# A minibinder against an Erysipelotrichales HD family phosphohydrolase

The binder covered a patch of helices and loops on an HD family phosphohydrolase from Erysipelotrichales, where nonpolar side chains lay among charged ones. The target sequence may represent a single domain. All structures and outcomes here were computed, and none came from an assay.

Target sequence: MRKKLNTLMKTMIDYYEGDPKRIQHFIKVASLAKEIASLEDCDKEVMHLVEATGYVHDIGIRKAEKEVGYSTPKLQEEYGPDLAKEMMEKLHFKADFIDRVCFIVGHHHTIKAVDGLDFQIIIEADFLVNAYEDDMPKSAIINARDHFFKTASGIAIINAMFGLDK

Starting design, an 84-residue minibinder: MSERNREALDILDEYKDLLDELVGFGDAGWIYRLRREVKAEKRDITDNDKDRLLDVADQMAEHGDLEDETEERLEEFAERIRNM

Predicted starting complex, target first:
Amino acid sequence: MRKKLNTLMKTMIDYYEGDPKRIQHFIKVASLAKEIASLEDCDKEVMHLVEATGYVHDIGIRKAEKEVGYSTPKLQEEYGPDLAKEMMEKLHFKADFIDRVCFIVGHHHTIKAVDGLDFQIIIEADFLVNAYEDDMPKSAIINARDHFFKTASGIAIINAMFGLDK
Amino acid sequence: MSERNREALDILDEYKDLLDELVGFGDAGWIYRLRREVKAEKRDITDNDKDRLLDVADQMAEHGDLEDETEERLEEFAERIRNM
């Protein structure tokens, strides 16, 4: 598993060649998702799943930009799953693992589709990275914490990272 | 600043509380960056930005579990963006 995950990260770096913002984004998302999963005492399978999902969750952006001229949440959810599946099948990930990653990728901008702790962890990790990269105001960060964060560990991290009152 | 840029800033400012509430849905984070860059005159609002704003609003309305009042305000926001 560790070798496959390291190869997946390298494959994603090559996929986004020349786009350091996108590359650093998915590395940060994967790292934060692993940390939240570890602090929530998730098993190894969940920790591997959130790492892989973190690497590939934005895989649909490049296709959306090439075909439509820009990317939206809807386009990312439409284009991402098949691209992630193709990449991960070539790297010999198990079908059940790929199916779960692809489900999260296809719904990662759809809050009502969140159906498990693995998916919730990706939502929280992605927001932590986006909040800094997009320089979001504290009011928006507080609102997201209060309405969309559910893990104790993700809440502790958002509070520490952005200097929020508990 | 162009009239279009000023109108866009006025709309984004009027609906800021709505966007703050919906930050977990869609691509709300980039909207704060867009507003900041347009306000600083570092870029102009484009037709692609307008289309992206409408796609985010549509996804929020269609897939969000929104109260009636919030959904009504979101539809008003989308109409303002369409007419921009």
């Amino acid at each position: 598993m560790r070798k496959k995950l390291n190869t997946l990260m390298k494959t994603m770096i090559d996929y986004y060649e020349g786009d350091p913002k996108r590359i650093q984004h998915f590395i940060k998302v994967a790292s934060l998702a692993k940390e939240i999963a570890s602090l929530e005492d998730c098993d190894k399978e969940v920790m591997h799943l959130v790492e892989a999902t973190g690497y590939v969750h934005d895989i649909g952006i490049r296709k959306a930009e090439k075909e439509v001229g820009y990317s939206t949440p809807k386009l990312q959810e439409e284009y991402g799953p098949d691209l992630a599946k193709e990449m991960m099948e070539k790297l010999h990930f198990k079908a059940d693992f790929i199916d779960r990653v692809c489900f999260i990728v296809g719904h990662h901008h759809t809050i009502k589709a969140v159906d498990g702790l693995d998916f919730q962890i990706i939502i929280e990790a992605d927001f932590l990275v986006n909040a800094y990269e997009d320089d979001m105001p504290k009011s928006a960060i507080i609102n997201a914490r209060d309405h969309f964060f559910k893990t104790a560990s993700g809440i502790a991290i958002i509070n520490a990272m952005f200097g929020l009152d508990k | 600043m162009s009239e279009r840029n000023r109108e866009a800033l006025d709309i984004l400012d009027e609906y800021k509380d709505l966007l703050d509430e919906l930050v977990g849905f869609g691509d709300a984070g980039w909207i704060y960056r867009l507003r900041r860059e347009v306000k600083a005159e570092k870029r102009d609002i484009t037709d692609n930005d307008k289309d992206r704003l409408l796609d985010v609003a549509d996804q929020m309305a269609e897939h969000g579990d929104l109260e009636d009042e919030t959904e009504e305000r979101l539809e008003e926001f989308a109409e303002r963006i369409r007419n921009m």

The binder's first two helices faced the target's D134–P137 loop and the helix bearing S139, A140 and N143. Its third helix ran past the target's Y70–P73 stretch toward T110 and K112. Each candidate was made from, and compared with, the best design so far, called the template.

## The M136 patch and the K112 edge

The first candidate carried Y32N in helix 2, where the tyrosine had packed against the target's M136, P137 and A140. For binding to the target, Y32N was predicted to be detrimental, and it was dropped. The candidate had no reliably placed complex, so its contacts could not be read. A small polar amide probably could not cover that nonpolar patch as the ring had.

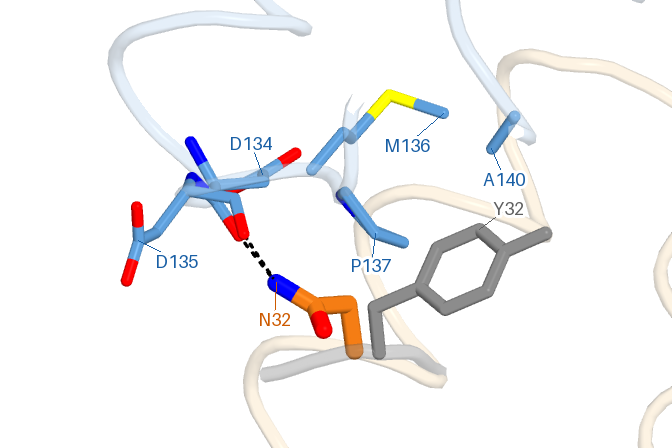
Y32N beside target M136, P137 and A140, with the old side chain in gray, the new one in orange and target residues in blue. Throughout, dashed lines are the polar contacts of just the one model drawn; a bond that most other predictions lack is treated as absent in the text.

Next came H63K in helix 3, whose histidine had rested on the target's T110 and K112. The resulting binder was predicted to be about as tight as the template, which stayed unchanged. The lysine formed a salt bridge with target E77 and a backbone hydrogen bond to K112, perhaps just offsetting the lost packing.

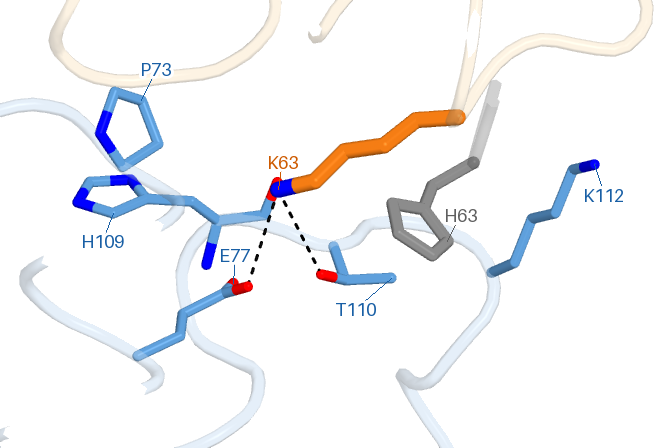
H63K with target E77, T110 and K112.

V23A shortened a helix 1 side chain that had packed on the target's M136 and A140. Given this edit, the binder was expected to bind better, and the candidate became the template. Alanine kept only the A140 contact, and binder K16 lost its hydrogen bond to target S139. These losses do not explain the gain, although alanine favors a helix more than valine does and may have fitted more easily.

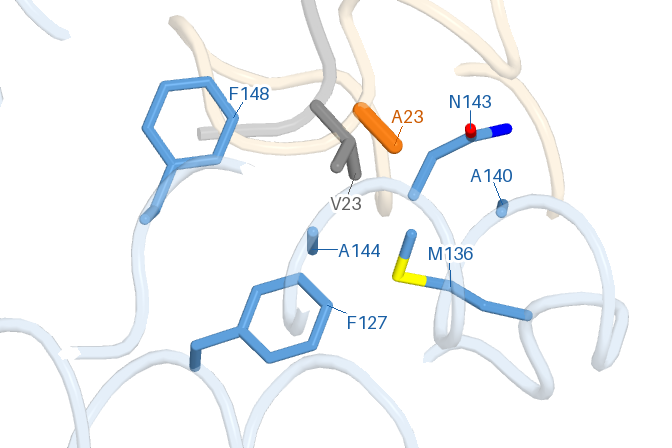
V23A with target F127, M136 and A140.

## The I111 patch and D134

One candidate combined D20I, F25W, W30H and Q59R. Binder D20 had hydrogen-bonded to target S139 and, through its backbone, N143, while packing on A140. F25 had lain against target I111 and F148, W30 had made a backbone hydrogen bond to D134, and Q59 had packed on P73. The set was predicted to be strongly detrimental and was discarded. No trustworthy pose emerged. Disturbing all three helices at once may have been too much, but no single edit could be blamed.

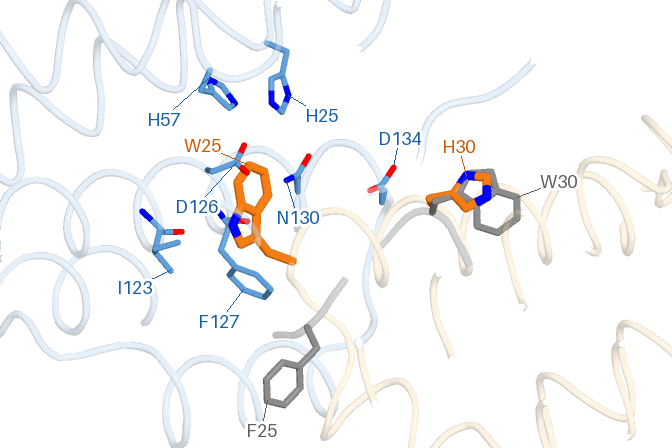
F25W and W30H near target F127, N130 and D134, with the candidate laid onto the earlier design's pose.

F25E and R33Y were evaluated together. The phenylalanine had covered target I111 and F148, while the arginine had formed a salt bridge with target D134 and sat near the like-charged target K21. The resulting binder was predicted to be looser than the template, so neither edit was kept. E25 packed on I111 alone, and Y33 only grazed D134. Binder R52, D55 and Q59 gained packing on target T72, K74 and H109, respectively. Losing the salt bridge was a plausible cost, but the edits were not separated.

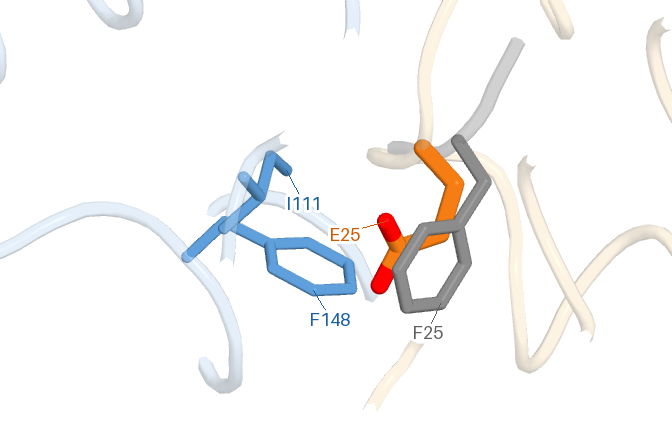
F25E with target I111 and F148.

## The rim near K112 and N143

E62Y replaced a helix 3 glutamate that had only brushed the target's K74 and K112. With it, the binder was expected to bind much as before, and the template stood. Y62 made a backbone hydrogen bond to K112, but the ring found no packing partner, which may be why it added little.

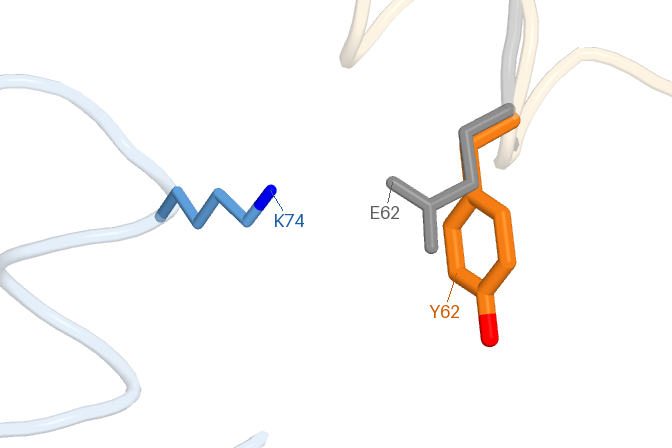
E62Y with target K74.

E21Q removed a helix 1 charge that had been in marginal contact with target N143. Its predicted effect on binding was neutral, and it was not adopted. Q21 made a backbone hydrogen bond to N143, while binder K16 and Q59 gained hydrogen bonds to target S139 and E77. A backbone bond needs no particular side chain, and the added bonds brought no evident benefit.

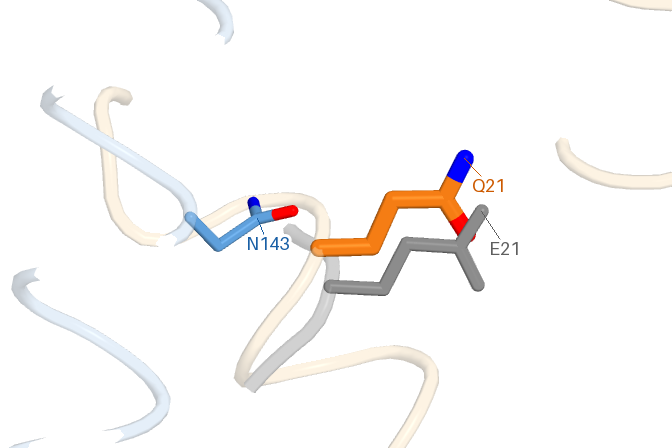
E21Q with target N143.

## The T72–K74 stretch and the S139 helix

The next candidate paired G26F, at the end of helix 1, with Q59E in helix 3. The glycine had scarcely reached target P73 and H109, and the glutamine had packed on P73. The resulting binder was predicted to be tighter and became the template.

F26 remained as marginal a contact as the glycine. E59 packed on target T72 and K74 and hydrogen-bonded to T72 and the K74 backbone. Binder K16 regained its bond to S139, D20 packed on S139, and D27 bonded to Q76, while D27 and D55 lost packing on P73 and T72. A carboxylate suits the start of a helix, where backbone amides are exposed, so Q59E was the likelier contributor, although it was never tested alone.

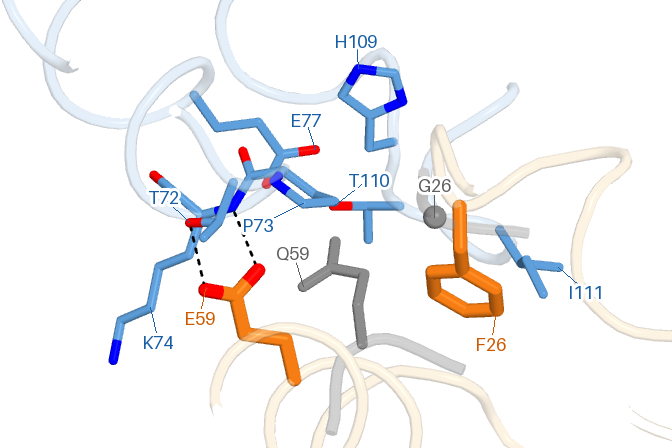
Q59E and G26F with target T72, P73, K74 and H109.

D20V replaced the helix 1 aspartate that had hydrogen-bonded to target S139, packed on S139 and A140, and made a backbone bond to N143. Given this edit, the binder was expected to bind worse, and the aspartate stayed. Valine packed on A140 and N143 and kept the backbone bond, and binder E62 gained a salt bridge with target K74. However, neither position 20 nor binder K16 still hydrogen-bonded to S139, suggesting that nonpolar packing was a poor substitute beside that hydroxyl.

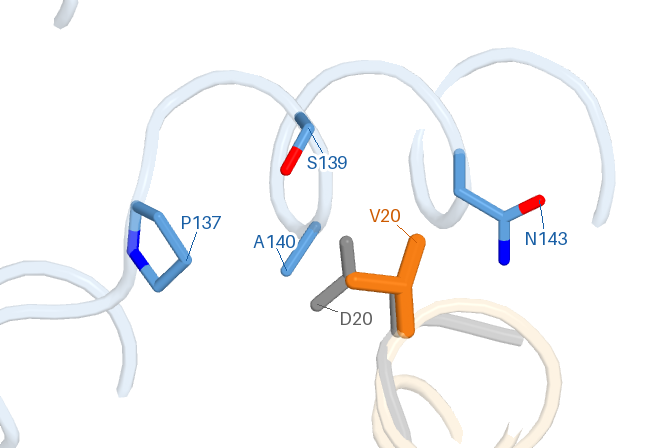
D20V with target S139, A140 and N143.

## Around I111, Y70 and E77

N5S, E21K and F25E in helix 1 were combined with D51N in helix 3. Binder N5 had made no lasting target contact, E21 had made a backbone bond to N143, F25 had packed on I111 and F148, and D51 had packed on Y70. The combination was predicted to be beneficial, and all four edits entered the template.

S5 stayed clear of the target, K21 only skimmed N143, E25 packed on I111, and N51 still lay on Y70. Binder D27 gained a hydrogen bond to target N130, and E62 a salt bridge with K74. These indirect changes may have helped, but no edit could take the credit. The result did show that an aromatic ring at position 25 was dispensable in this setting.

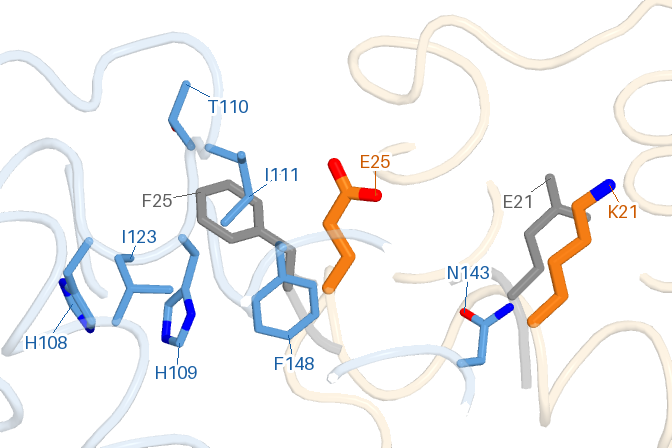
F25E and E21K with target I111, N143 and F148.

H63K was evaluated on this template, where the histidine made only slight contact with target K112. The resulting binder was predicted to be tighter, and the edit was carried forward. K63 formed a salt bridge with target E77 and a hydrogen bond to T110. In the starting design, the same edit had cost packing and been neutral. Here there was little packing to lose, which probably made the charge pair a net gain.

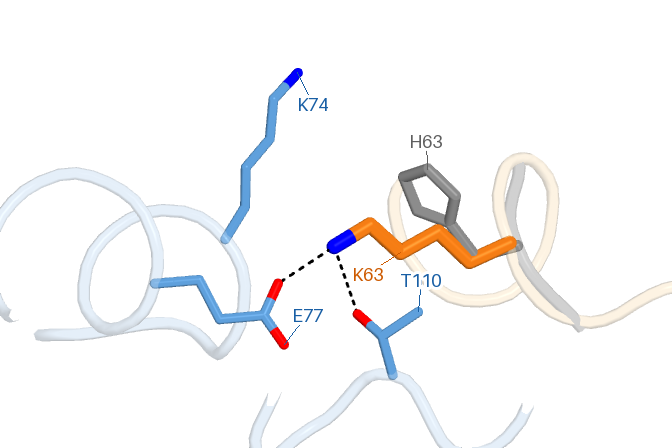
H63K with target K74, E77 and T110.

V56I enlarged a helix 3 valine that had packed on target T72. With it, the binder was expected to bind worse, and the edit was dropped. Isoleucine made only glancing contact with T72 and P73. Across the interface, binder W30 and R36 lost hydrogen bonds involving target D134 and D135. The extra carbon may have shifted how the whole binder sat.

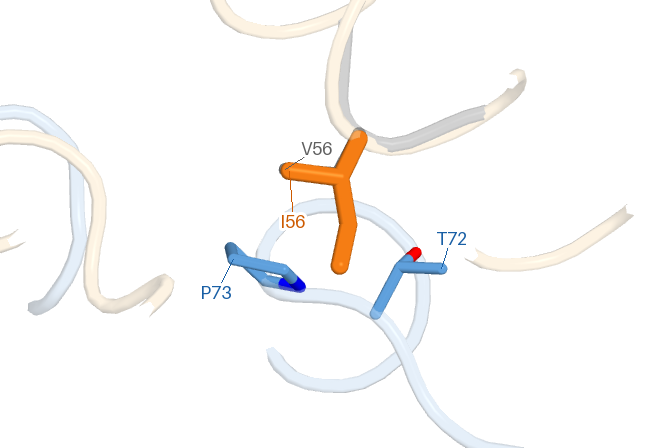
V56I with target T72 and P73.

## The S139 helix and the binder's periphery

D20V was next paired with the loop edit D65G. Binder D20 had hydrogen-bonded to target S139 and packed on A140, while D65 had hardly reached K112. The pair was predicted to be detrimental and was not kept. V20 packed on A140 and N143 with a backbone bond to N143, and G65 made no stable contact. Binder R33 gained packing and a backbone bond with target D134, and K63 bonded to the H109 backbone. However, K16 lost its bond to S139, and D27 lost those to Q76 and H109. The losses at S139 echoed the earlier valine candidate, though the glycine may also have contributed.

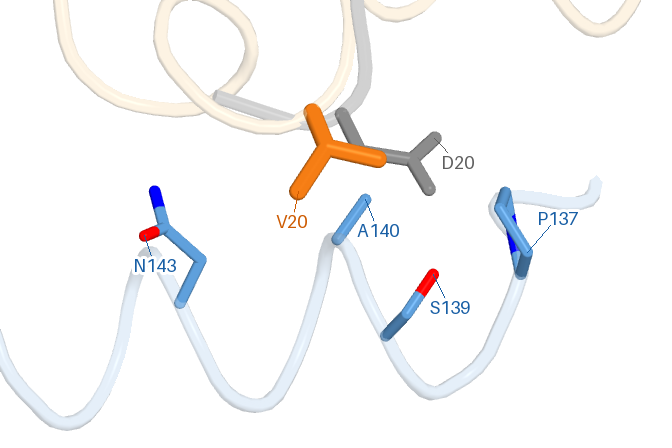
D20V from the paired candidate, with target S139, A140 and N143.

L9V shortened a helix 1 leucine that had no persistent contact with the target. The resulting binder was predicted to be about as tight as the template, which was retained. Valine was also out of contact, the likely reason that little changed.

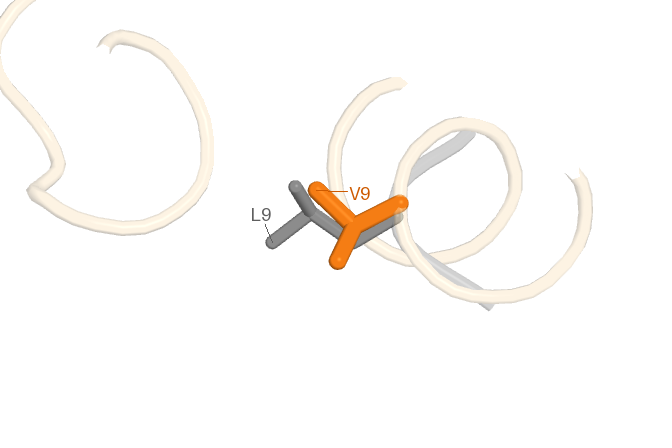
L9V, with no target residue close enough to be drawn.

D20V was also tried alone on this template, again replacing the aspartate that had bonded to target S139 and packed on A140. Given the edit, the binder was expected to bind worse, and D20 was retained. V20 packed on S139 and made a backbone bond to N143. Binder K16 lost its bond to S139, and D27 lost those to H109 and N130. Every valine candidate gave up the hydrogen bonds to S139. Because V23A had tolerated losing the one from K16, the aspartate's own bond was probably the more important.

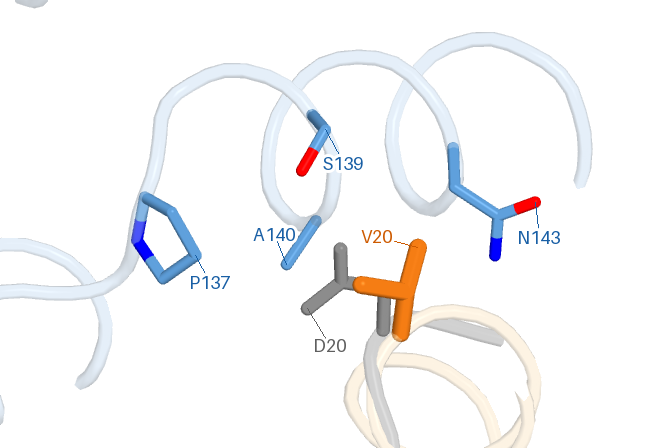
D20V with target P137, S139, A140 and N143.

## What the target wants from a binder

The best design carried N5S, E21K, V23A, F25E, G26F, D51N, Q59E and H63K. It was predicted to bind far better than the starting design, with a confidently modelled interface.

Final sequence: MSERSREALDILDEYKDLLDKLAGEFDAGWIYRLRREVKAEKRDITDNDKNRLLDVADEMAEKGDLEDETEERLEEFAERIRNM

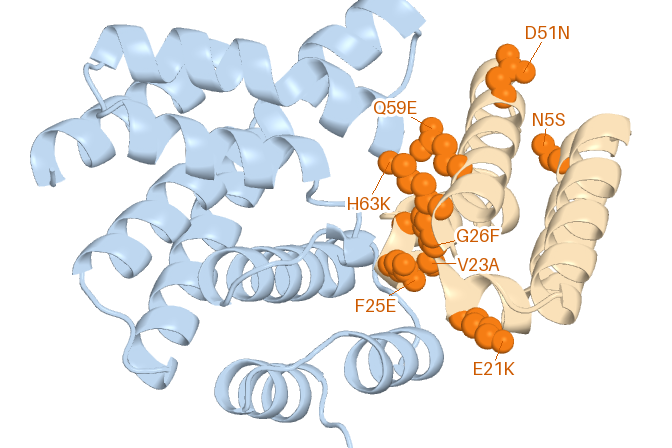
The final complex, with the target in pale blue, the binder in pale orange and side chains that differ from the start as orange spheres.

On one side of the site, the predictions favored tyrosine at binder position 32 over target M136, P137 and A140, aspartate at 20 beside S139, and a small alanine at 23. Binder R33 and R36 supplied positive charge against target D134 and D135, and D27 hydrogen-bonded to Q76, H109 and N130, though none of these was tested alone.

On the other side, the best model had binder N48, N51, R52 and D55 around target Y70. The predictions favored valine at 56 against T72, lysine at 63 reaching E77 in the later template and, less certainly, glutamate at 59 by T72 and K74. Binder positions 9, 21 and 62 tolerated the substitutions tried.

The predictions argued against asparagine at 32, valine at 20 and isoleucine at 56, and against treating a new contact as a benefit without checking what was lost elsewhere.